Side-chain replacements in a nanobody against a bacterial monooxygenase

The target, antibiotic biosynthesis monooxygenase from a Caldilineaceae bacterium: MIIIGGDMKIKVEHRADAIAAFVAMQQASQAEEGCITYVFSADLEAEDTIHLFEIWEDTETLAAHGQTAHMAAFREKMANYRISANIGRYSAEPAS

The starting binder, a 122-residue nanobody (VHH): QVQLVESGGGLVQPGGSLRLSCAASGFTGSFQAMGWYRQAPGKQRELVARFKSGGIIFYADSVKGRFTISGDNAKNTVYLQMNSLKPEDTAVYYCNAIYLSFGGGLRIYQYWGQGTQVTVSS

This is the structural model for those sequences.
Amino acid sequence: MIIIGGDMKIKVEHRADAIAAFVAMQQASQAEEGCITYVFSADLEAEDTIHLFEIWEDTETLAAHGQTAHMAAFREKMANYRISANIGRYSAEPAS
Amino acid sequence: QVQLVESGGGLVQPGGSLRLSCAASGFTGSFQAMGWYRQAPGKQRELVARFKSGGIIFYADSVKGRFTISGDNAKNTVYLQMNSLKPEDTAVYYCNAIYLSFGGGLRIYQYWGQGTQVTVSS
């Protein structure tokens, strides 16, 4: 399984529009074949910070996620709203 | 010890229906996802349908409109209603479950059933 985790900093003046884009991206991604978990979360203290947590079945389904129309639309919108990102990718074996 | 127990497989004619059930035993939490994979002879195992926490559902294109997945997260049980069955649906069907534990860090548990045979033949 593949884990994606980290955060993004967004332009606070665009926060409402950025949240709408995150929600749309989250909903579309959660419907994908290999998506186990996909969530964006607002930071409790830093209003410019959005956290992400994703679990994908394998590298193939994560690669397919990168090629979706909703990913392309999300990247286009985030070019206007995102300041930076700190995102890690990790391979994981099931504990059982 | 956690075990997934499938039931409901069998032999049916084309156009027939079957209902698969999968229940977890030895487990008291809630699964992040439960679903069905199938494997036909000489083919790779493929995801058929998945029922996720929050009621999010996936279907493979080959079964959309014919198969319906449902679940009861409180009972850790998942069902697959298979209608309009075709010879191409002939396979061993495996129940799968994924549990996320956050105690002492993130742990991902994956469980498989023993499989149930579905045969669609005249």

On the target, the site takes in helix residues Gln30 and Ala31, a loop from Glu32 to Cys35, strand residues Met1, Ile3, Ile36, Thr37, Phe53 and Ile55, the loop residue Glu57, and a tail from Pro94 to Ser96. Residues are numbered sequentially along each chain, not by an antibody scheme.

Every structure and outcome here is a computed prediction, not a laboratory measurement. Each variant is built on and compared with the parent, meaning the best design up to that point. All replacements are in the binder.

F58Q replaces a CDR2 phenylalanine that rests against the target's Glu33. Does it help or harm binding?

Result: It is predicted to harm binding severely. The variant cannot be placed reliably on the target, so its contacts are unknown. A flat ring may give this loop a surface to lean on that a flexible, polar glutamine cannot supply.

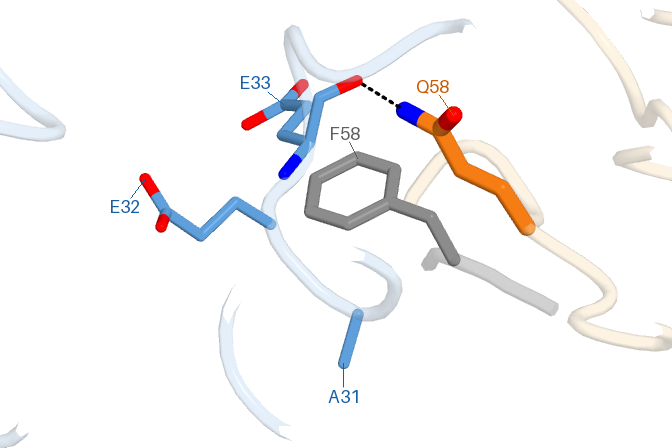
F58Q beside target Ala31, Glu32 and Glu33, with the old side chain gray, the new one orange and target residues blue. Here and below, any dashes link polar atoms that lie close in one sampled model; the text follows the consensus of the predictions, so the two can differ.

Lys52, in CDR2, hydrogen-bonds to the target's backbone at Gln30 and Cys35 and touches its Ile36. How would you rate K52L?

Result: Beneficial, by prediction, and this variant becomes the parent. Leucine gives up the hydrogen bonds and nestles against target Gln30 and Ile36. Elsewhere, binder Gln32, Ile56 and Phe102 gain contact with target Ile36, Ala31 and Phe53, respectively. Lysine's bonds may not have repaid the cost of taking its charge out of water.

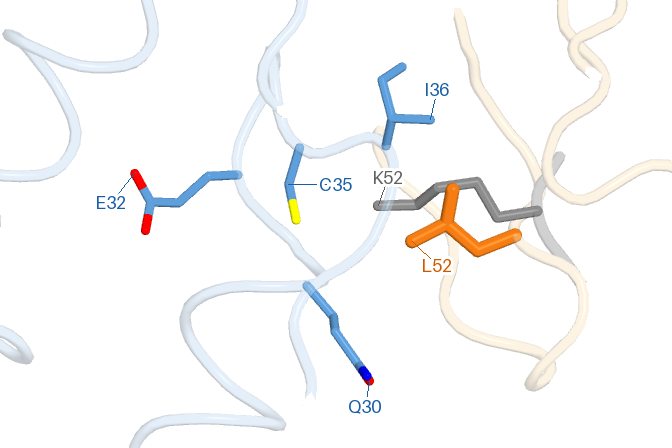
K52L with target Gln30, Glu32, Cys35 and Ile36.

In this parent, Phe58 lies against the target's Glu32 and Glu33. Would F58W hurt binding?

Result: No, the prediction shows no real effect. Tryptophan covers the same glutamates, while binder Leu47 loses its contact with target Glu33 and Arg50 its hydrogen bond to that residue's backbone. The larger ring seems to do the same job without improving on it.

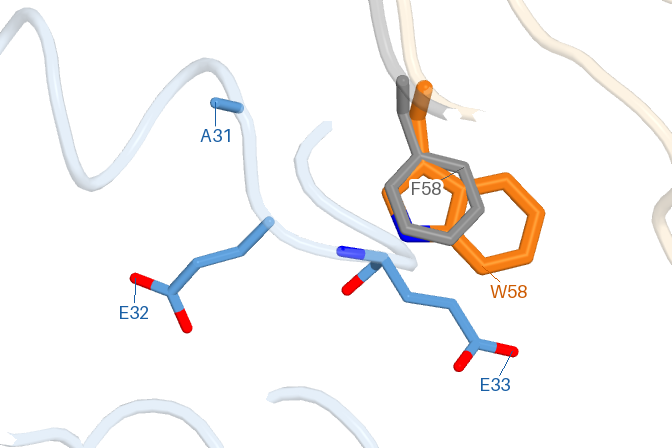
F58W with target Ala31, Glu32 and Glu33.

Gln110, in CDR3, touches the target's Pro94 and bonds through its backbone to target Ser96. How does Q110L compare with the parent in affinity?

Result: Its predicted affinity matches the parent's closely. Leucine keeps both interactions, although binder Ile98 and Ile108 lose touch with target Met1 and Ile3, respectively. A backbone bond needs no particular side chain, and glutamine's amide appears dispensable.

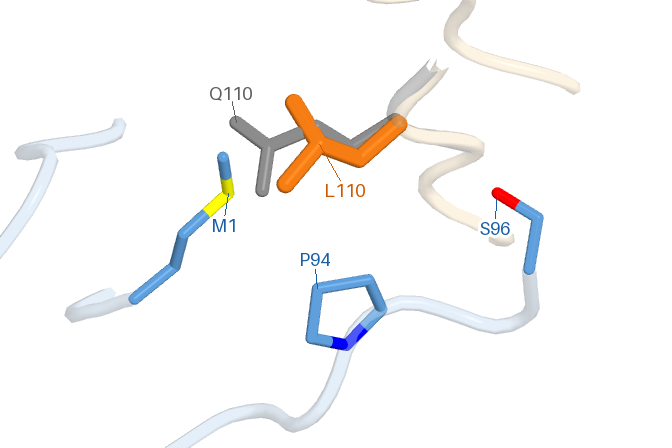
Q110L with target Met1, Pro94 and Ser96.

The ring of CDR3's Phe102 meets the target's Phe53. Is F102W an upgrade or a downgrade?

Result: Neither; it is modelled as a sideways move. Tryptophan meets the same target residue and finds no further partner, so its extra surface probably goes unused.

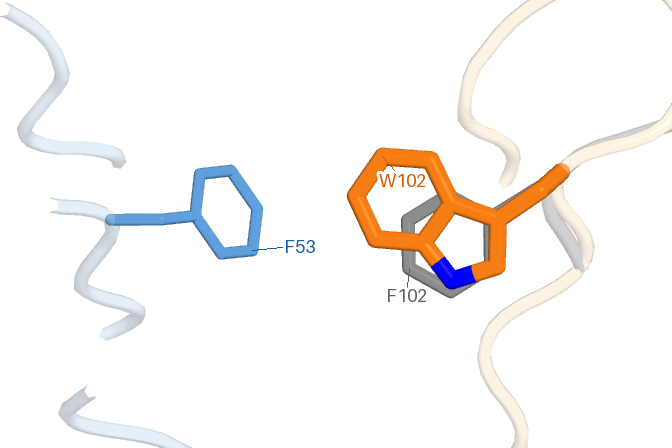
F102W with target Phe53.

F58W+Q110L alters both the ring over target Glu32 and Glu33 and the glutamine by target Pro94 and Ser96. Does the pair weaken or strengthen the association?

Result: It is expected to do neither. Trp58 keeps only target Glu33, Leu110 keeps Pro94 without the bond to Ser96, and binder Leu47 slips off Glu33. Two individually neutral replacements stay neutral together, suggesting that the lost contacts matter little.

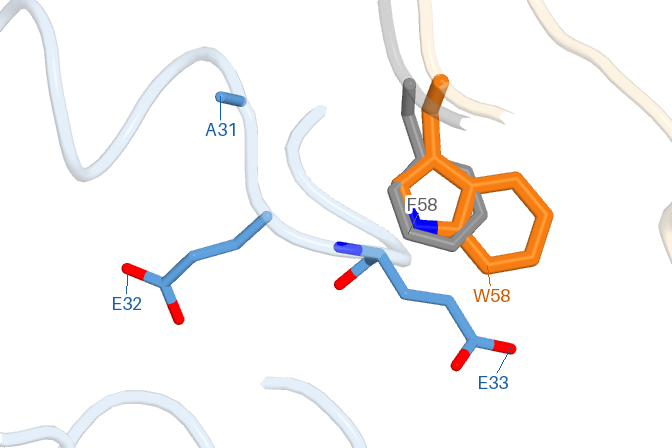
F58W, from the paired variant, with target Ala31, Glu32 and Glu33.

L106F+Q110L changes a CDR3 leucine that touches target Phe53, along with the glutamine beside target Pro94 and Ser96. Does this help or harm binding?

Result: Neither, really, according to the prediction. Phe106 reaches target Ile3 as well as Phe53, and Leu110 keeps glutamine's interactions. Binder Arg107 picks up target Ala95, but Phe102 leaves Phe53. The gains and the loss may simply cancel.

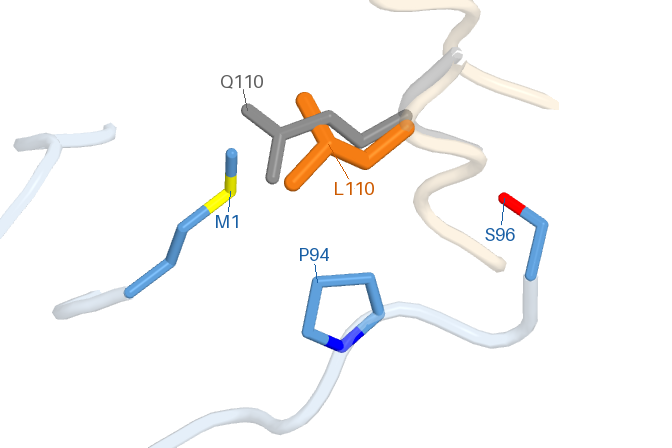
Q110L, from the paired variant, with target Met1, Pro94 and Ser96.

Ile98, in CDR3, sits against the target's Met1 and Ile36, and Gln110 still meets its Pro94 and Ser96. How would you rate I98Y+Q110L?

Result: Beneficial in the prediction, and both replacements pass into the new parent. Tyr98 keeps isoleucine's contacts and adds a hydrogen bond to target Glu57, while Leu110 holds Pro94 but drops the bond to Ser96. Since Q110L alone is neutral, tyrosine is the likelier source of the gain, though it is not tried by itself. Its ring suits the nonpolar patch, and its hydroxyl suits the neighboring carboxylate.

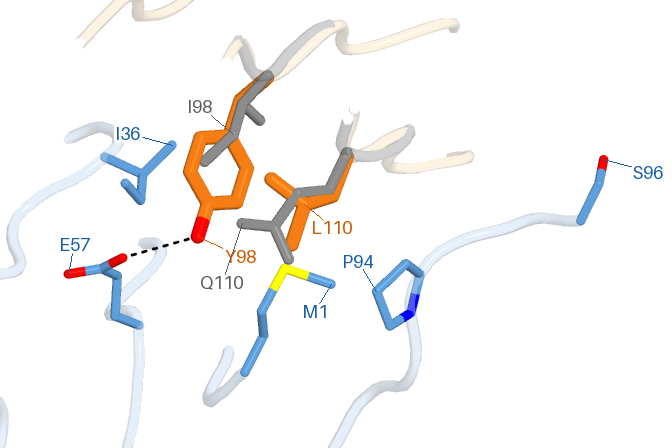
I98Y+Q110L with target Met1, Ile36, Glu57, Pro94 and Ser96.

Tyr109, in CDR3, now lies along the target's Ala95. Would Y109W hurt binding?

Result: No, it is predicted to make little difference. Tryptophan extends the contact to target Ser96, but these small tail residues probably offer a larger ring little to bury.

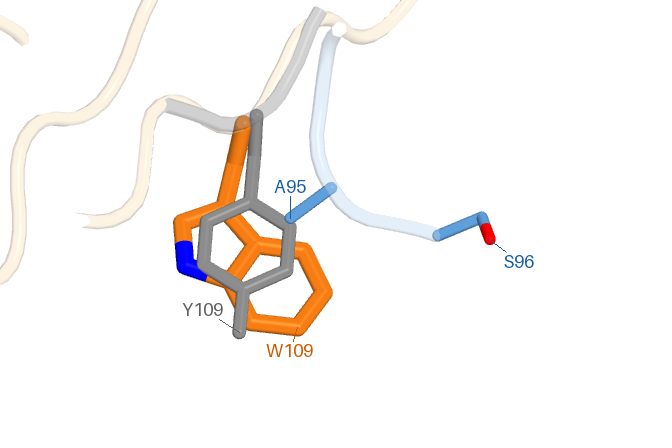
Y109W with target Ala95 and Ser96.

F58S puts a small polar side chain in place of the ring against target Glu32 and Glu33. How does its affinity compare with the parent's?

Result: It falls short of the parent in predicted affinity. Serine only grazes target Ala31, Glu32 and Glu33, and binder Tyr98 loses its hydrogen bond to target Glu57. Together with the glutamine variant, this suggests that position 58 needs a broad face against the loop, even though the loop is acidic.

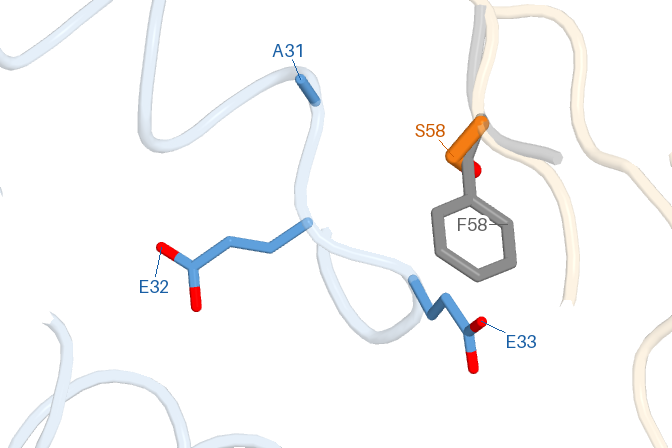
F58S with target Ala31, Glu32 and Glu33.

Ile56, in CDR2, contacts the target's helix at Gln30 and Ala31. Is I56A an upgrade or a downgrade?

Result: A predicted upgrade, and it is carried into the parent. Alanine touches only target Gln30, while binder Phe58 now reaches target Ala31. Trimming the branched side chain may let that ring settle closer to the helix.

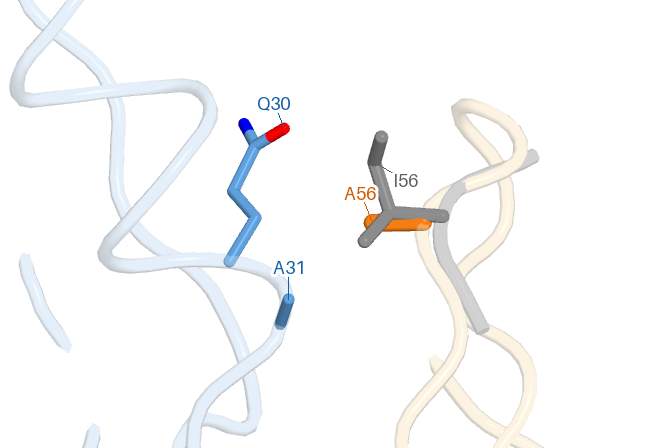
I56A with target Gln30 and Ala31.

Arg50, in CDR2, forms a salt bridge with the target's Glu57, hydrogen-bonds to the backbone of its Glu33 and touches its Ile36. Does R50I weaken or strengthen the association?

Result: It is predicted to weaken it greatly, and no dependable bound arrangement emerges. Isoleucine has neither arginine's reach nor its charge and hydrogen-bond donors, so it probably leaves an acidic part of the site without a key partner.

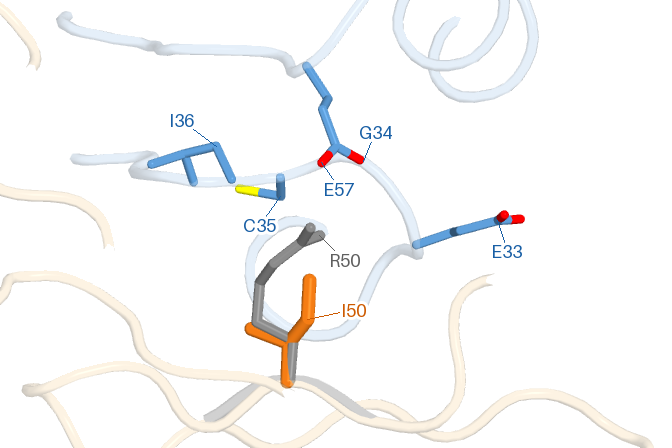
R50I, overlaid on the parent's pose, with target Glu33, Gly34, Cys35, Ile36 and Glu57.

In the current parent, Phe102 only brushes the target's Phe53. Does F102W help or harm binding here?

Result: Neither, as modelled. Tryptophan makes fuller contact with target Phe53, yet brings no clear benefit. This position seems to be peripheral to the interface.

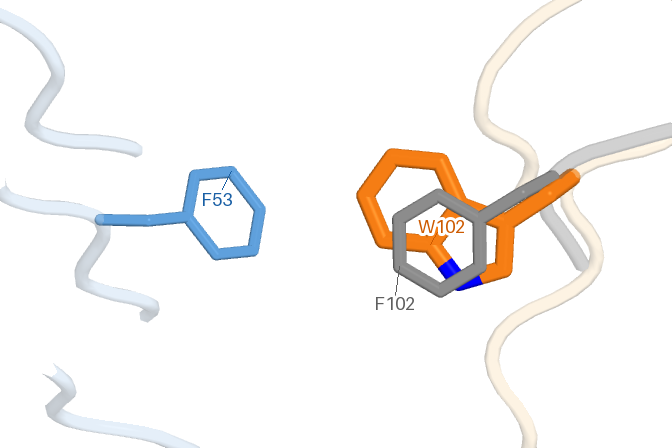
F102W with target Phe53.

Leu52 fits against target Gln30 and Ile36, and Phe58 spans target Ala31, Glu32 and Glu33. How would you rate L52H+F58Y?

Result: Harmful, by prediction. Tyr58 keeps phenylalanine's contacts, while His52 trades leucine's packing for hydrogen bonds to the target's backbone at Gln30 and Cys35, as the original lysine had. That echo suggests nonpolar packing is worth more at position 52, but the two replacements are not tested separately.

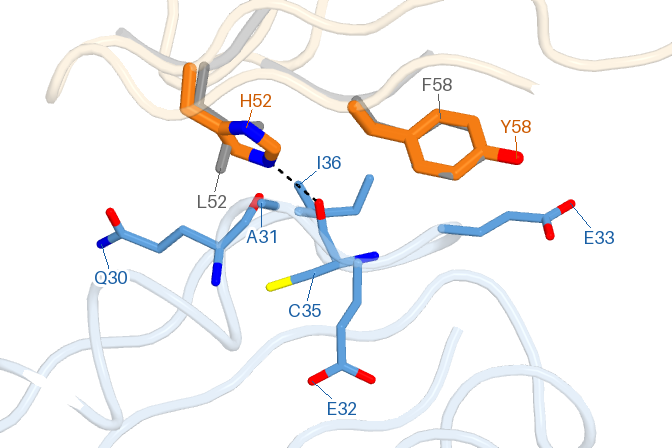
L52H+F58Y with target Gln30, Ala31, Glu32, Glu33, Cys35 and Ile36.

With alanine now at position 56, would F58W hurt binding by enlarging the ring over target Ala31, Glu32 and Glu33?

Result: No, no real effect is expected. Tryptophan preserves all these contacts. Again, either ring appears to supply enough surface.

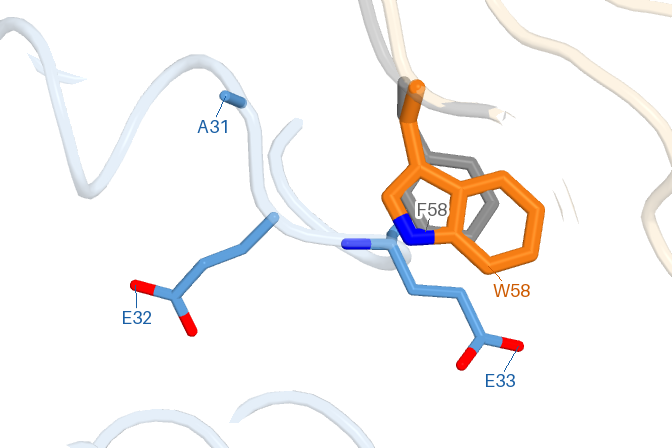
F58W with target Ala31, Glu32 and Glu33.

L52F+F58Y replaces the leucine against target Gln30 and Ile36 and the phenylalanine along target Ala31 to Glu33. How does it compare with the parent in affinity?

Result: Its predicted affinity falls far short, and its position on the target is uncertain. Tyr58 is also present in the less damaging histidine variant, which points to Phe52 for the extra loss. A rigid phenyl ring may be too bulky for the space leucine fills, though tyrosine may share the blame.

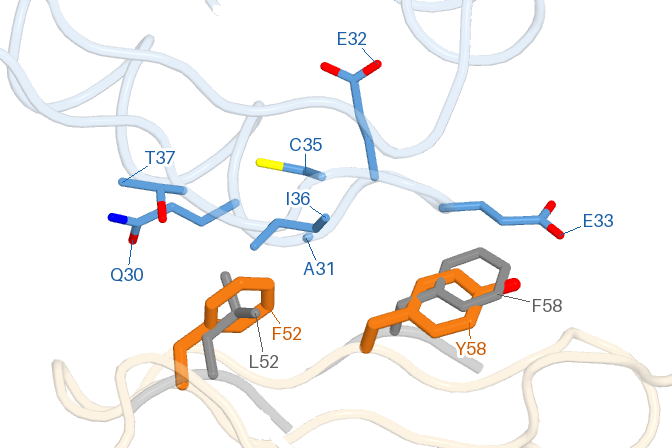
L52F+F58Y with target Gln30, Ala31, Glu32, Glu33, Cys35, Ile36 and Thr37.

The binder's Gln32, in CDR1, touches target Ile36 and Thr37, hydrogen-bonding to Thr37 and to the backbone of Ile36. Ser101, in CDR3, has no consistent partner on the target. Is Q32E+S101G an upgrade or a downgrade?

Result: A large predicted downgrade. The new glutamate retains only the bond to target Thr37, and Gly101 also stays clear of the target. Binder Ala33 and Arg107 gain contact with target Ile36 and Ala95, respectively, but Tyr98 loses its bond to target Glu57 and Leu100 leaves target Ile55. Glutamate cannot donate a hydrogen bond as glutamine does, and it brings negative charge to an acidic site. Glycine could also loosen CDR3, so either replacement may contribute.

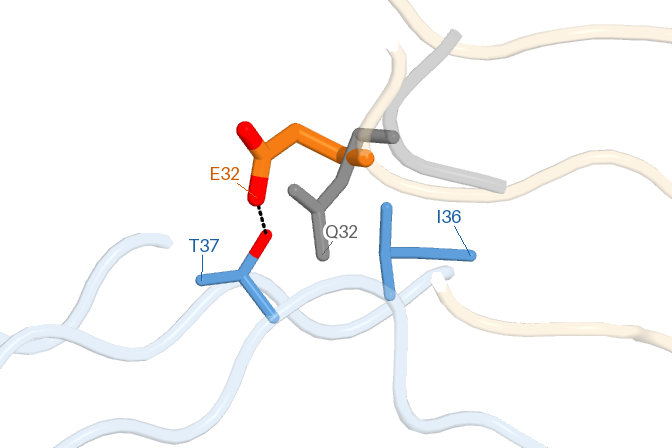
Q32E, from the paired variant, with target Ile36 and Thr37.

In CDR3, Leu106 rests on the target's Phe53 and Leu110 on its Pro94. Does L106N+L110Y weaken or strengthen the association?

Result: It is predicted to weaken it sharply, leaving no trustworthy complex to inspect. Asparagine may be too polar for a spot where leucine and phenylalanine both serve, or tyrosine too large for one that accepts glutamine and leucine. The pair does not separate these possibilities.

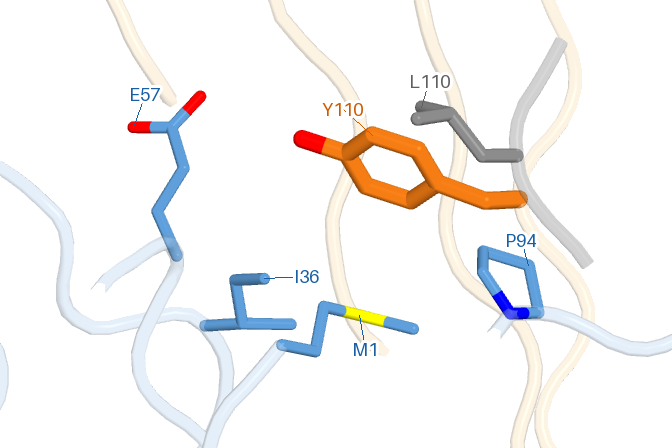
L110Y, from the paired variant, with target Met1, Ile36, Glu57 and Pro94.

The best design overall carries K52L+I56A+I98Y+Q110L. It is predicted to bind far better than the starting nanobody, with moderate confidence in the modelled interface.

Its sequence: QVQLVESGGGLVQPGGSLRLSCAASGFTGSFQAMGWYRQAPGKQRELVARFLSGGAIFYADSVKGRFTISGDNAKNTVYLQMNSLKPEDTAVYYCNAYYLSFGGGLRIYLYWGQGTQVTVSS

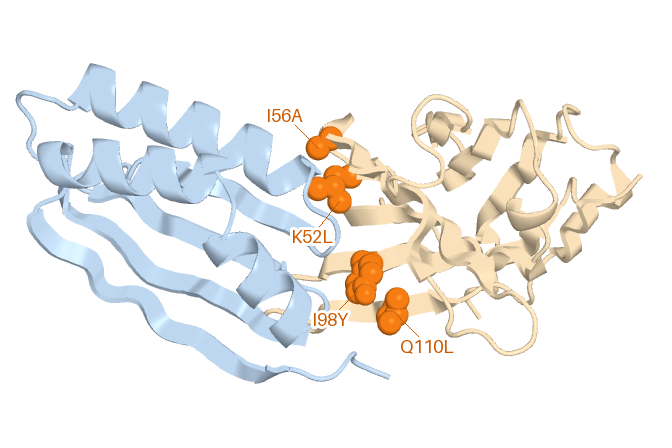
The final complex, with the target pale blue, the binder pale orange and the side chains that differ from the start as orange spheres.

For this target, the predictions favor a polar anchor surrounded by well-fitted nonpolar side chains. The anchor is the target's Glu57, met by a salt bridge from binder Arg50 and hydrogen bonds from binder Tyr98 and framework Tyr37. Along the target's helix and acidic loop, they favor leucine at binder position 52, a small residue such as alanine at 56, and phenylalanine or tryptophan at 58. Neutral glutamine at binder position 32 appears well matched to target Ile36 and Thr37.

In CDR3, Leu100, Leu106 and Ile108 cover the target's nonpolar patch of Met1, Ile3, Ile55 and Phe53, and Ile108 also pairs backbone to backbone with target Ala95. Positions 100 and 108 are never varied, so their importance is inferred from contacts alone. Tryptophan at 102 or 109 adds no predicted benefit, and 110 accepts glutamine or leucine.

The predictions argue most directly against removing Arg50 or putting a polar, non-aromatic residue at 58. From paired replacements, and so less certainly, they also discourage histidine or phenylalanine at 52, tyrosine at 58 or 110, glutamate at 32, glycine at 101 and asparagine at 106.